# Side chains at the interface of a CshA minibinder

The starting design was a 76-residue minibinder, with two helices and a loop set against the C-terminal helicase domain of CshA, a DEAD-box ATP-dependent RNA helicase from Bacillus subtilis.

Target: NIQQFYLEVQERKKFDTLTRLLDIQSPELAIVFGRTKRRVDELAEALNLRGYAAEGIHGDLTQAKRMVALRKFKEGAIEVLVATDVAARGLDISGVTHVYNFDVPQDPESYVHRIGRTGRAGKTGMAMTFITPREKSMLRAIEQTTKRKMDRMKEPTLDEA

Starting binder: MSESQEERKEELAARRYERFRVLGLEIFRYGERKGPEAGLRQILIYASGKNPEGRRIFLEALIQAAKEYLEELRRR

A model of the two together, with the target as the first chain:
Amino acid sequence: NIQQFYLEVQERKKFDTLTRLLDIQSPELAIVFGRTKRRVDELAEALNLRGYAAEGIHGDLTQAKRMVALRKFKEGAIEVLVATDVAARGLDISGVTHVYNFDVPQDPESYVHRIGRTGRAGKTGMAMTFITPREKSMLRAIEQTTKRKMDRMKEPTLDEA
Amino acid sequence: MSESQEERKEELAARRYERFRVLGLEIFRYGERKGPEAGLRQILIYASGKNPEGRRIFLEALIQAAKEYLEELRRR
Repeated sequence: NIQQFYLEVQERKKFDTLTRLLDIQSPELAIVFGRTKRRVDELAEALNLRGYAAEGIHGDLTQAKRMVALRKFKEGAIEVLVATDVAARGLDISGVTHVYNFDVPQDPESYVHRIGRTGRAGKTGMAMTFITPREKSMLRAIEQTTKRKMDRMKEPTLDEA
Repeated sequence: MSESQEERKEELAARRYERFRVLGLEIFRYGERKGPEAGLRQILIYASGKNPEGRRIFLEALIQAAKEYLEELRRR
């Protein structure tokens, strides 16, 4: 049981949107997917500067380091895990309450793998996907693969000057 | 649960409290600009999006933010 949403977000607004969602939802265990190793490192660093306990996992880490980060995540020592698809594929990441697709997955199969990390053991999970204007074709491809239309979520802001 | 794990959980809770305290100040200033209804709507959004534990931490932080906001107003 996974609630699936998307948000239309300009690239430069993605990080602020992510932190606003994290503040609203206060997920117990969240995973954030970034497209590249560099992206993952940058996101984890930026989240820590904002006061979130976050760690990045990607292919440049040893397997031992990845397992330590995963253990800390499952034990509640960190609240946000930031990962590439490749790094996450080899890990037993279960019990995640929220999946944030900061970068849209490159194909629908990757999307299914990402969101499968939540919604287990009778618990409802939540998946939010950031879509830039150029990425609407991937949104349609994902909907065709999952056979489900994703609901658009309004950007959560303290906006309105 | 080890002593190190307990220390990390306490540190995490403190980080959440601090983030929510800063957020509370932003909400109060937002309400000053846009009116009390807009401010209250933000409080509702942030409180309703959390489980009871997160809601408790948010409310405690909001109380502290309100005290700090009052001190700010008194200095004007």

All structures and binding changes here were computed, not measured.

On the binder's first helix, Arg19 formed salt bridges with target Asp23 and Glu79, Arg16 shared that glutamate, and Arg15 lay against target Gly51 and Ala53. On the second, Ile45 and Tyr46 covered target Ile24, while Gln42 met target Leu158. In the following loop, Lys50 hydrogen-bonded to the target backbone at Asp23 and Ile24.

## 1. R19V

Computed binding fell sharply with R19V. Besides its salt bridges, Arg19 had hydrogen-bonded to the backbone of target Gly51 and rested against target Tyr52. Short, neutral valine presumably could replace little of this, and the variant had no reliable placement on the target.

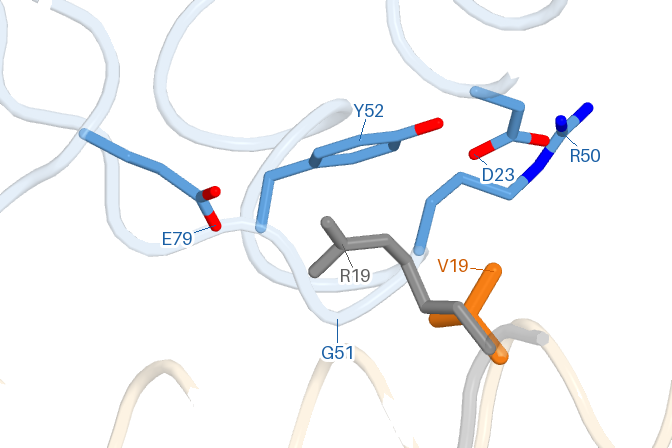
R19V overlaid on the earlier pose near target Asp23 and Glu79, with the old side chain gray, the new one orange and target residues blue. The close-ups each come from a single predicted structure, whose polar contacts are dashed; only those that persist from model to model count as bonds in the text.

## 2. K34E and Y46H

Together, K34E and Y46H left computed binding about level, and the start remained the incumbent. His46 kept tyrosine's packing against target Asp23 and Ile24 but lost its hydrogen bond to target Arg20. First-helix position 34 hardly engaged the target either way. Arg19 also lost its salt bridge to target Asp23, and the contacts do not explain why these losses were tolerated.

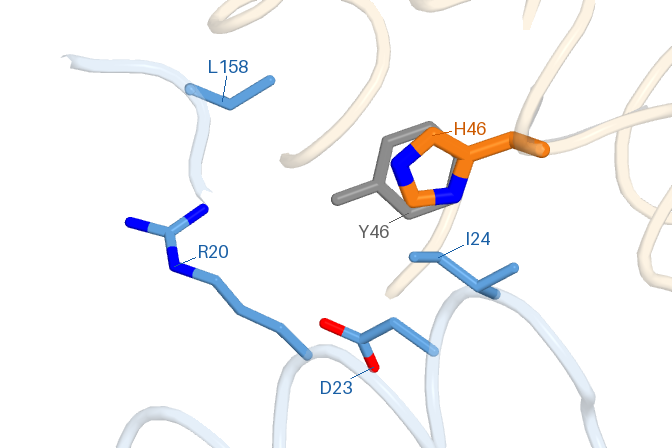
Y46H beside target Arg20, Asp23 and Ile24.

## 3. R8N

The calculation strongly favored R8N, on the first helix. Arg8 had simply leaned on target Ala77, whereas Asn8 fitted against target Gly76 and Ala77 and hydrogen-bonded to the backbone of target Glu75. A short amide seemed well matched to this accessible stretch of backbone. The variant became the incumbent.

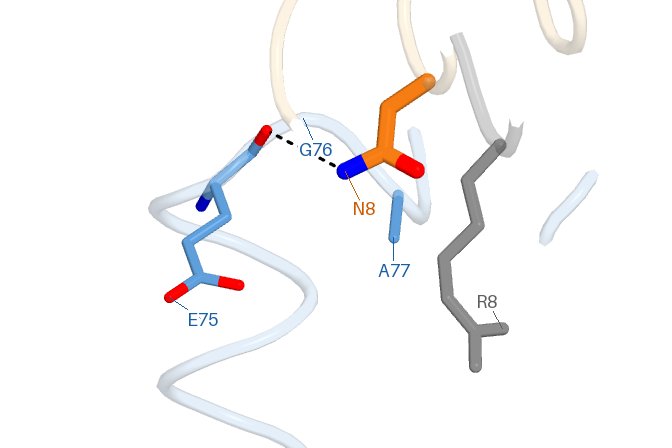
R8N beside target Glu75, Gly76 and Ala77.

## 4. R15G and Y46E

Pairing R15G with Y46E was heavily disfavored. No dependable pose emerged to replace the packing of Arg15 on target Ala53 and Tyr46 on target Asp23 and Ile24. Glycine may have loosened the helix, or glutamate may have been repelled by the aspartate.

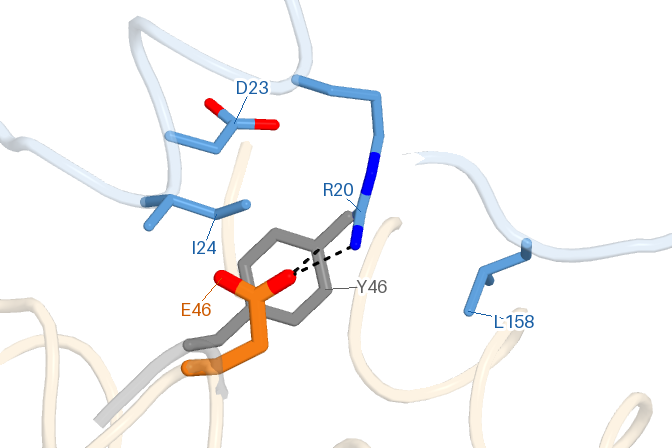
Y46E with target Arg20, Asp23 and Ile24.

## 5. R19Y and A38I

With R19Y and A38I, computed binding dropped steeply. The binder could not be placed with confidence. Second-helix Ala38 had made no consistent contact, so losing Arg19's charge pairing seemed the likelier cause, though the effects were not separated.

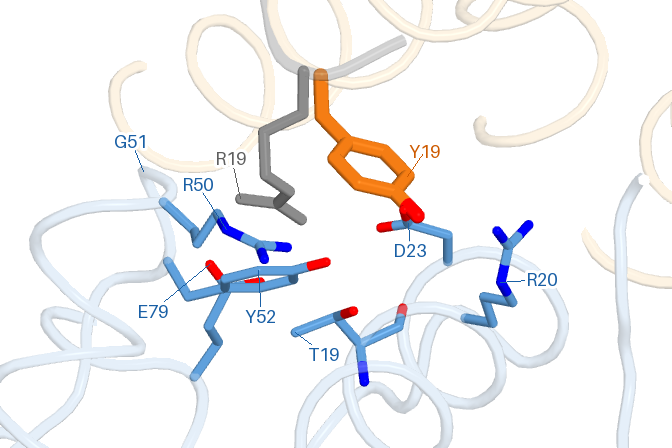
R19Y overlaid on the earlier pose, among target Asp23, Tyr52 and Glu79.

## 6. Q42Y

Q42Y was disfavored by the calculation. Where glutamine had met only target Leu158, tyrosine spread along target Pro156 to Leu158 and hydrogen-bonded to the backbone there. Meanwhile, binder Asn51 gained a backbone bond to target Ser26, but Lys50 lost its bonds to target Asp23 and Ile24. Accommodating the ring may have cost more in the binder's loop than it gained locally.

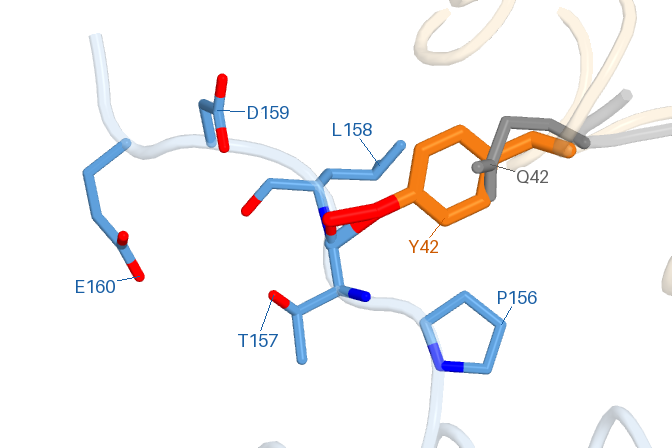
Q42Y alongside target Pro156, Thr157 and Leu158.

## 7. L12I and G49N

Computed binding went up with L12I and G49N, and both were carried forward. On the first helix, Leu12 had only grazed the surface, while Ile12 settled against target Ile78 and Glu79. In the loop, Gly49 had made no lasting contact. Asn49 hydrogen-bonded to target Ser26 and took over from Lys50 in bonding to the backbone of target Asp23 and Ile24. Snugger packing, the new amide or both could account for the gain.

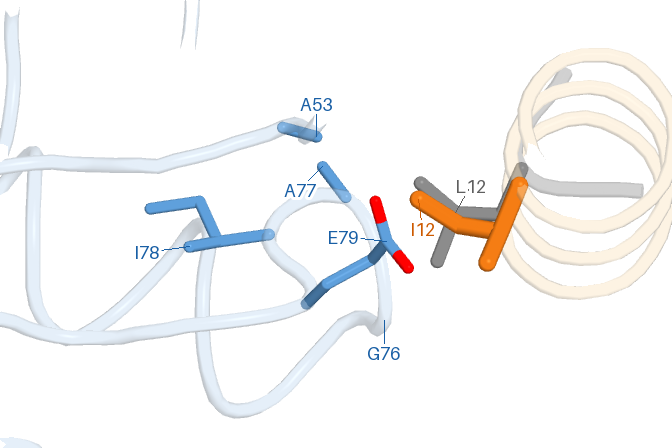
L12I near target Ala53, Ile78 and Glu79.

## 8. R19T

R19T sent computed binding far below the new incumbent's. Threonine can form hydrogen bonds, but it lacks the length and charge with which arginine linked target Asp23 and Glu79, which probably explains why no convincing pose was found.

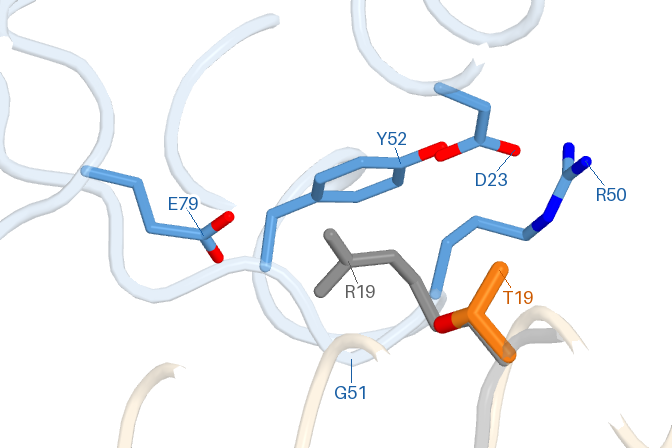
R19T superimposed on the earlier pose near target Asp23, Gly51 and Glu79.

## 9. R15T and Q42F

The calculation strongly disfavored R15T with Q42F. Arg15 had hydrogen-bonded to the backbone of target Gly51 and Tyr52, while Thr15 scarcely reached the surface. Phe42 broadened the packing from target Leu158 to include Pro156 and Thr157, but the binder's Asn8 and Tyr46 lost hydrogen bonds. As with tyrosine, wider contact at position 42 came with losses elsewhere.

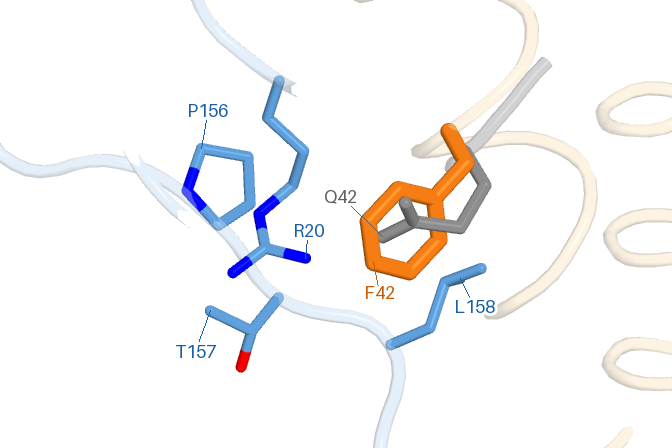
Q42F with target Pro156, Thr157 and Leu158.

## 10. Q42E

Computed binding was essentially unchanged by Q42E. Glutamate exchanged glutamine's packing on target Leu158 for a salt bridge with target Arg20, apparently an even trade. The incumbent kept Gln42.

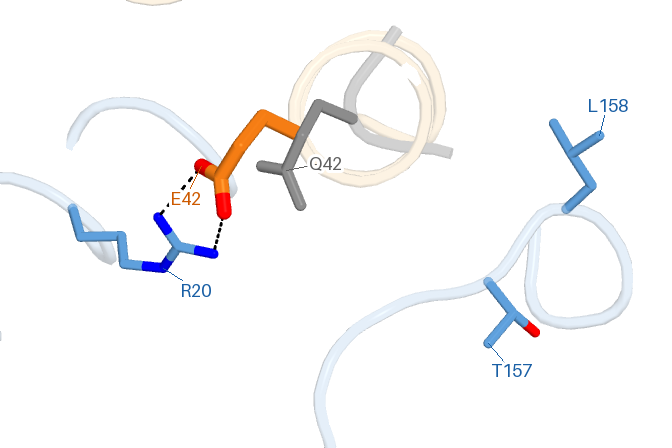
Q42E near target Arg20, Thr157 and Leu158.

## 11. R19H

A large fall in computed binding followed R19H. Histidine hydrogen-bonded to target Asp23 and lay against target Arg50, but the salt bridges were gone, and binder Asn8 lost its hold on target Glu75 to Ala77. A shorter, mostly neutral ring appeared unable to keep the binder seated as before.

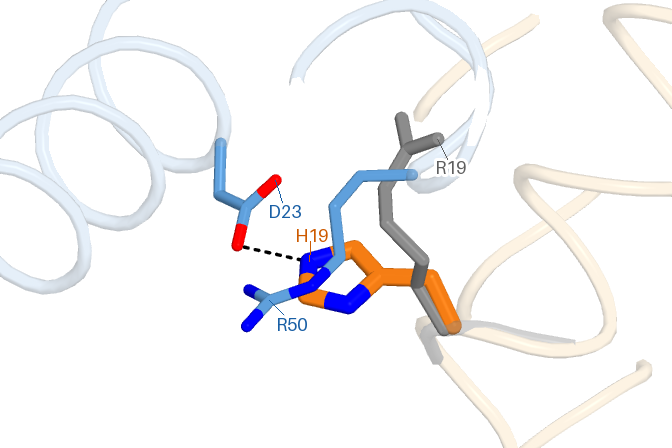
R19H near target Asp23 and Arg50, with the old binder overlaid on the new pose.

## 12. R19T and K34R

Combining R19T with K34R was also strongly disfavored. The binder again lacked a trustworthy pose. Lys34 had no regular partner on the target, and an arginine there did not make up for the one removed from between target Asp23 and Glu79.

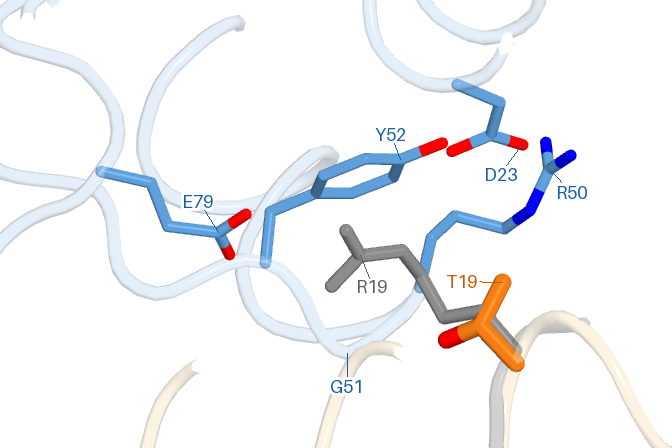
R19T laid onto the earlier pose beside target Asp23, Tyr52 and Glu79.

## 13. N8M and N51H

Computed binding went down substantially with N8M and N51H. Met8 touched target Ala77, as arginine once had, without asparagine's backbone bond to target Glu75. In the loop, His51 gave up the backbone bond to target Ser26. The binder's Arg15 and Arg16 lost backbone bonds too, suggesting that the disturbance spread.

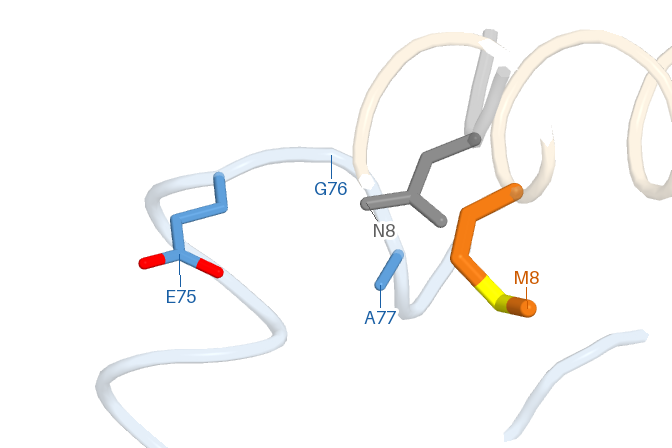
N8M facing target Glu75, Gly76 and Ala77.

## 14. R19V and N49M

The variant carrying R19V and N49M was heavily disfavored. Both substitutions put nonpolar side chains in place of polar partners of target Asp23, and the binder's position became uncertain. R19V had been very costly alone in the starting design, so this said little about methionine.

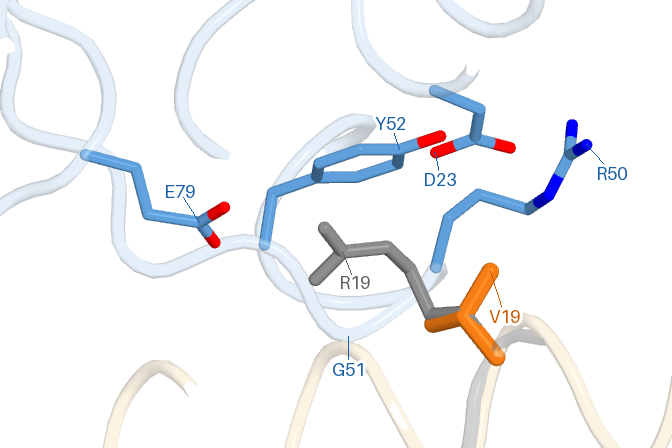
R19V on the earlier pose, with target Asp23, Gly51 and Glu79.

## 15. S4R and K50P

The calculation favored S4R with K50P, making this variant the incumbent. Neither old residue had a persistent contact by now. First-helix Arg4 only brushed target Glu75, as Pro50 did target Ile24 and Gln25, so contacts explain little. Proline may have stiffened the loop beside Asn49, or arginine may have added a loose attraction to the glutamate.

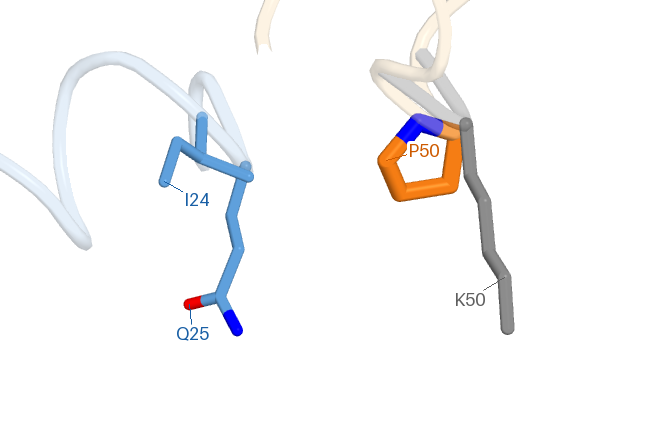
K50P next to target Ile24 and Gln25.

## 16. R15F and N49H

R15F and N49H together lowered computed binding greatly. Phe15 still rested on target Ala53 but lost arginine's bond to the backbone of target Gly51. His49 preserved asparagine's hydrogen bonds, which points tentatively to position 15, although neither substitution was tested alone.

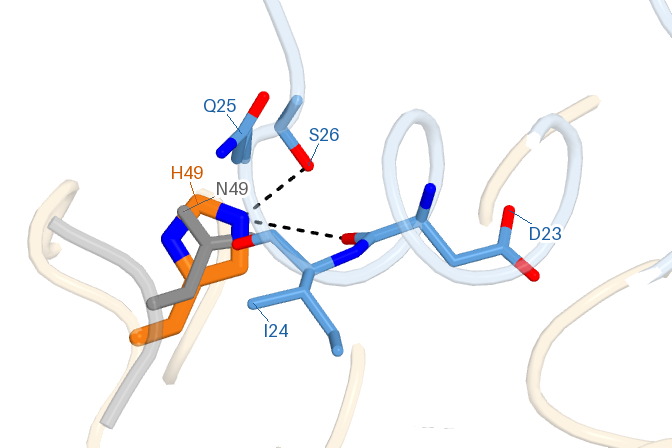
N49H against target Asp23, Ile24, Gln25 and Ser26.

## 17. I45V and N49E

Computed binding declined sharply under I45V and N49E. The smaller Val45 kept contact with target Ile24 but not Pro156. Glu49 lost asparagine's hydrogen bonds, plausibly because a carboxylate cannot donate to backbone carbonyls and would be repelled by target Asp23. Binder Arg16 also lost its salt bridge to target Glu79.

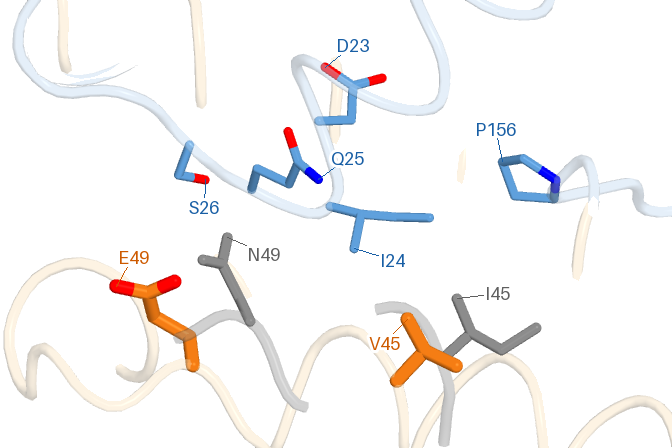
N49E and I45V with target Asp23, Ile24, Ser26 and Pro156.

## 18. R19T and Y46R

The calculation came down firmly against R19T with Y46R. No credible complex was predicted. Tyr46 had lain beside target Asp23, but placing a positive charge at that position did not compensate for losing Arg19, whose exact location probably mattered too.

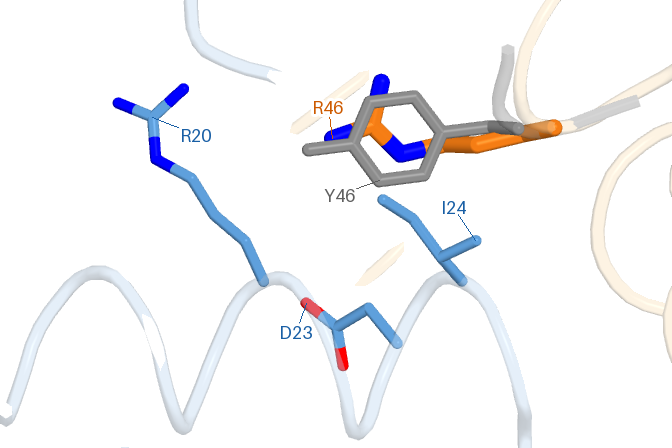
Y46R overlaid on the earlier pose near target Arg20, Asp23 and Ile24.

## 19. N8A and R16K

With N8A and R16K, computed binding went down. Ala8 retained only the contact with target Ala77. Lys16 kept arginine's charge yet lost its salt bridge to target Glu79 and its backbone bond to target Pro27. Arginine's broader hydrogen-bonding head may matter here, though the missing amide at position 8 could equally explain the decline.

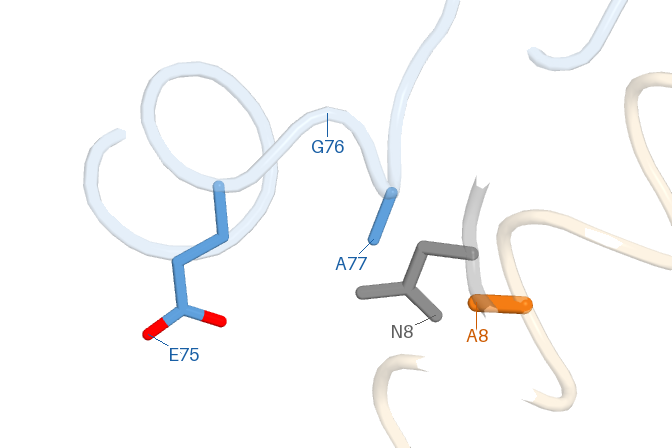
N8A beside target Glu75, Gly76 and Ala77.

## The final design and what the target wants

The best design overall was variant 15, which carried S4R, R8N, L12I, G49N and K50P. Its predicted interface was confident, and its computed binding was far above the start's.

Final binder: MSERQEENKEEIAARRYERFRVLGLEIFRYGERKGPEAGLRQILIYASNPNPEGRRIFLEALIQAAKEYLEELRRR

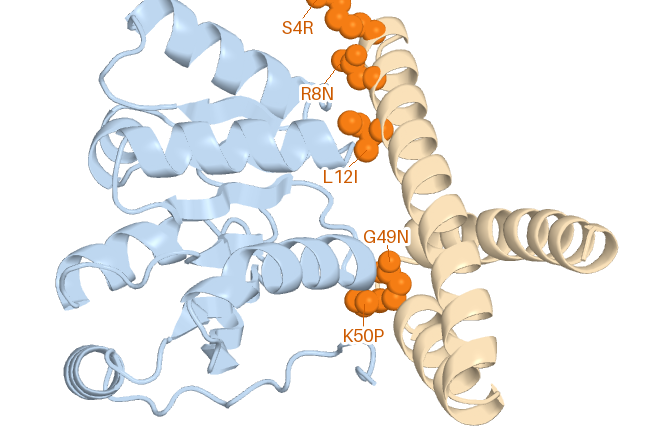
The final complex, with the target pale blue, the binder pale orange and side chains that differ from the start as orange spheres.

Above all, the predictions favored arginine at binder position 19, spanning target Asp23 and Glu79. Every variant that replaced it was strongly disfavored. Arg15 and Arg16 also appeared worth keeping, although they were changed only in pairs.

Around those arginines, the predictions favored short amides that bond to the target's backbone. Asn8 at target Glu75 was the clearest case, with Asn49 and Asn51 along target Asp23 to Ser26 supported by paired substitutions. Nonpolar packing came from Ile12 near target Ile78, Ile45 and Tyr46 over target Ile24, and Tyr30 on target Leu158. Arg4 and Pro50 helped as a pair at the margins, while Glu42 was tolerated, as was His46 alongside Glu34.

The predictions argued against aromatic rings at position 42 and, more tentatively, nonpolar residues at position 8 or acids at positions 46 and 49 near target Asp23. Extra contact did not raise computed binding when hydrogen bonds elsewhere were lost in exchange.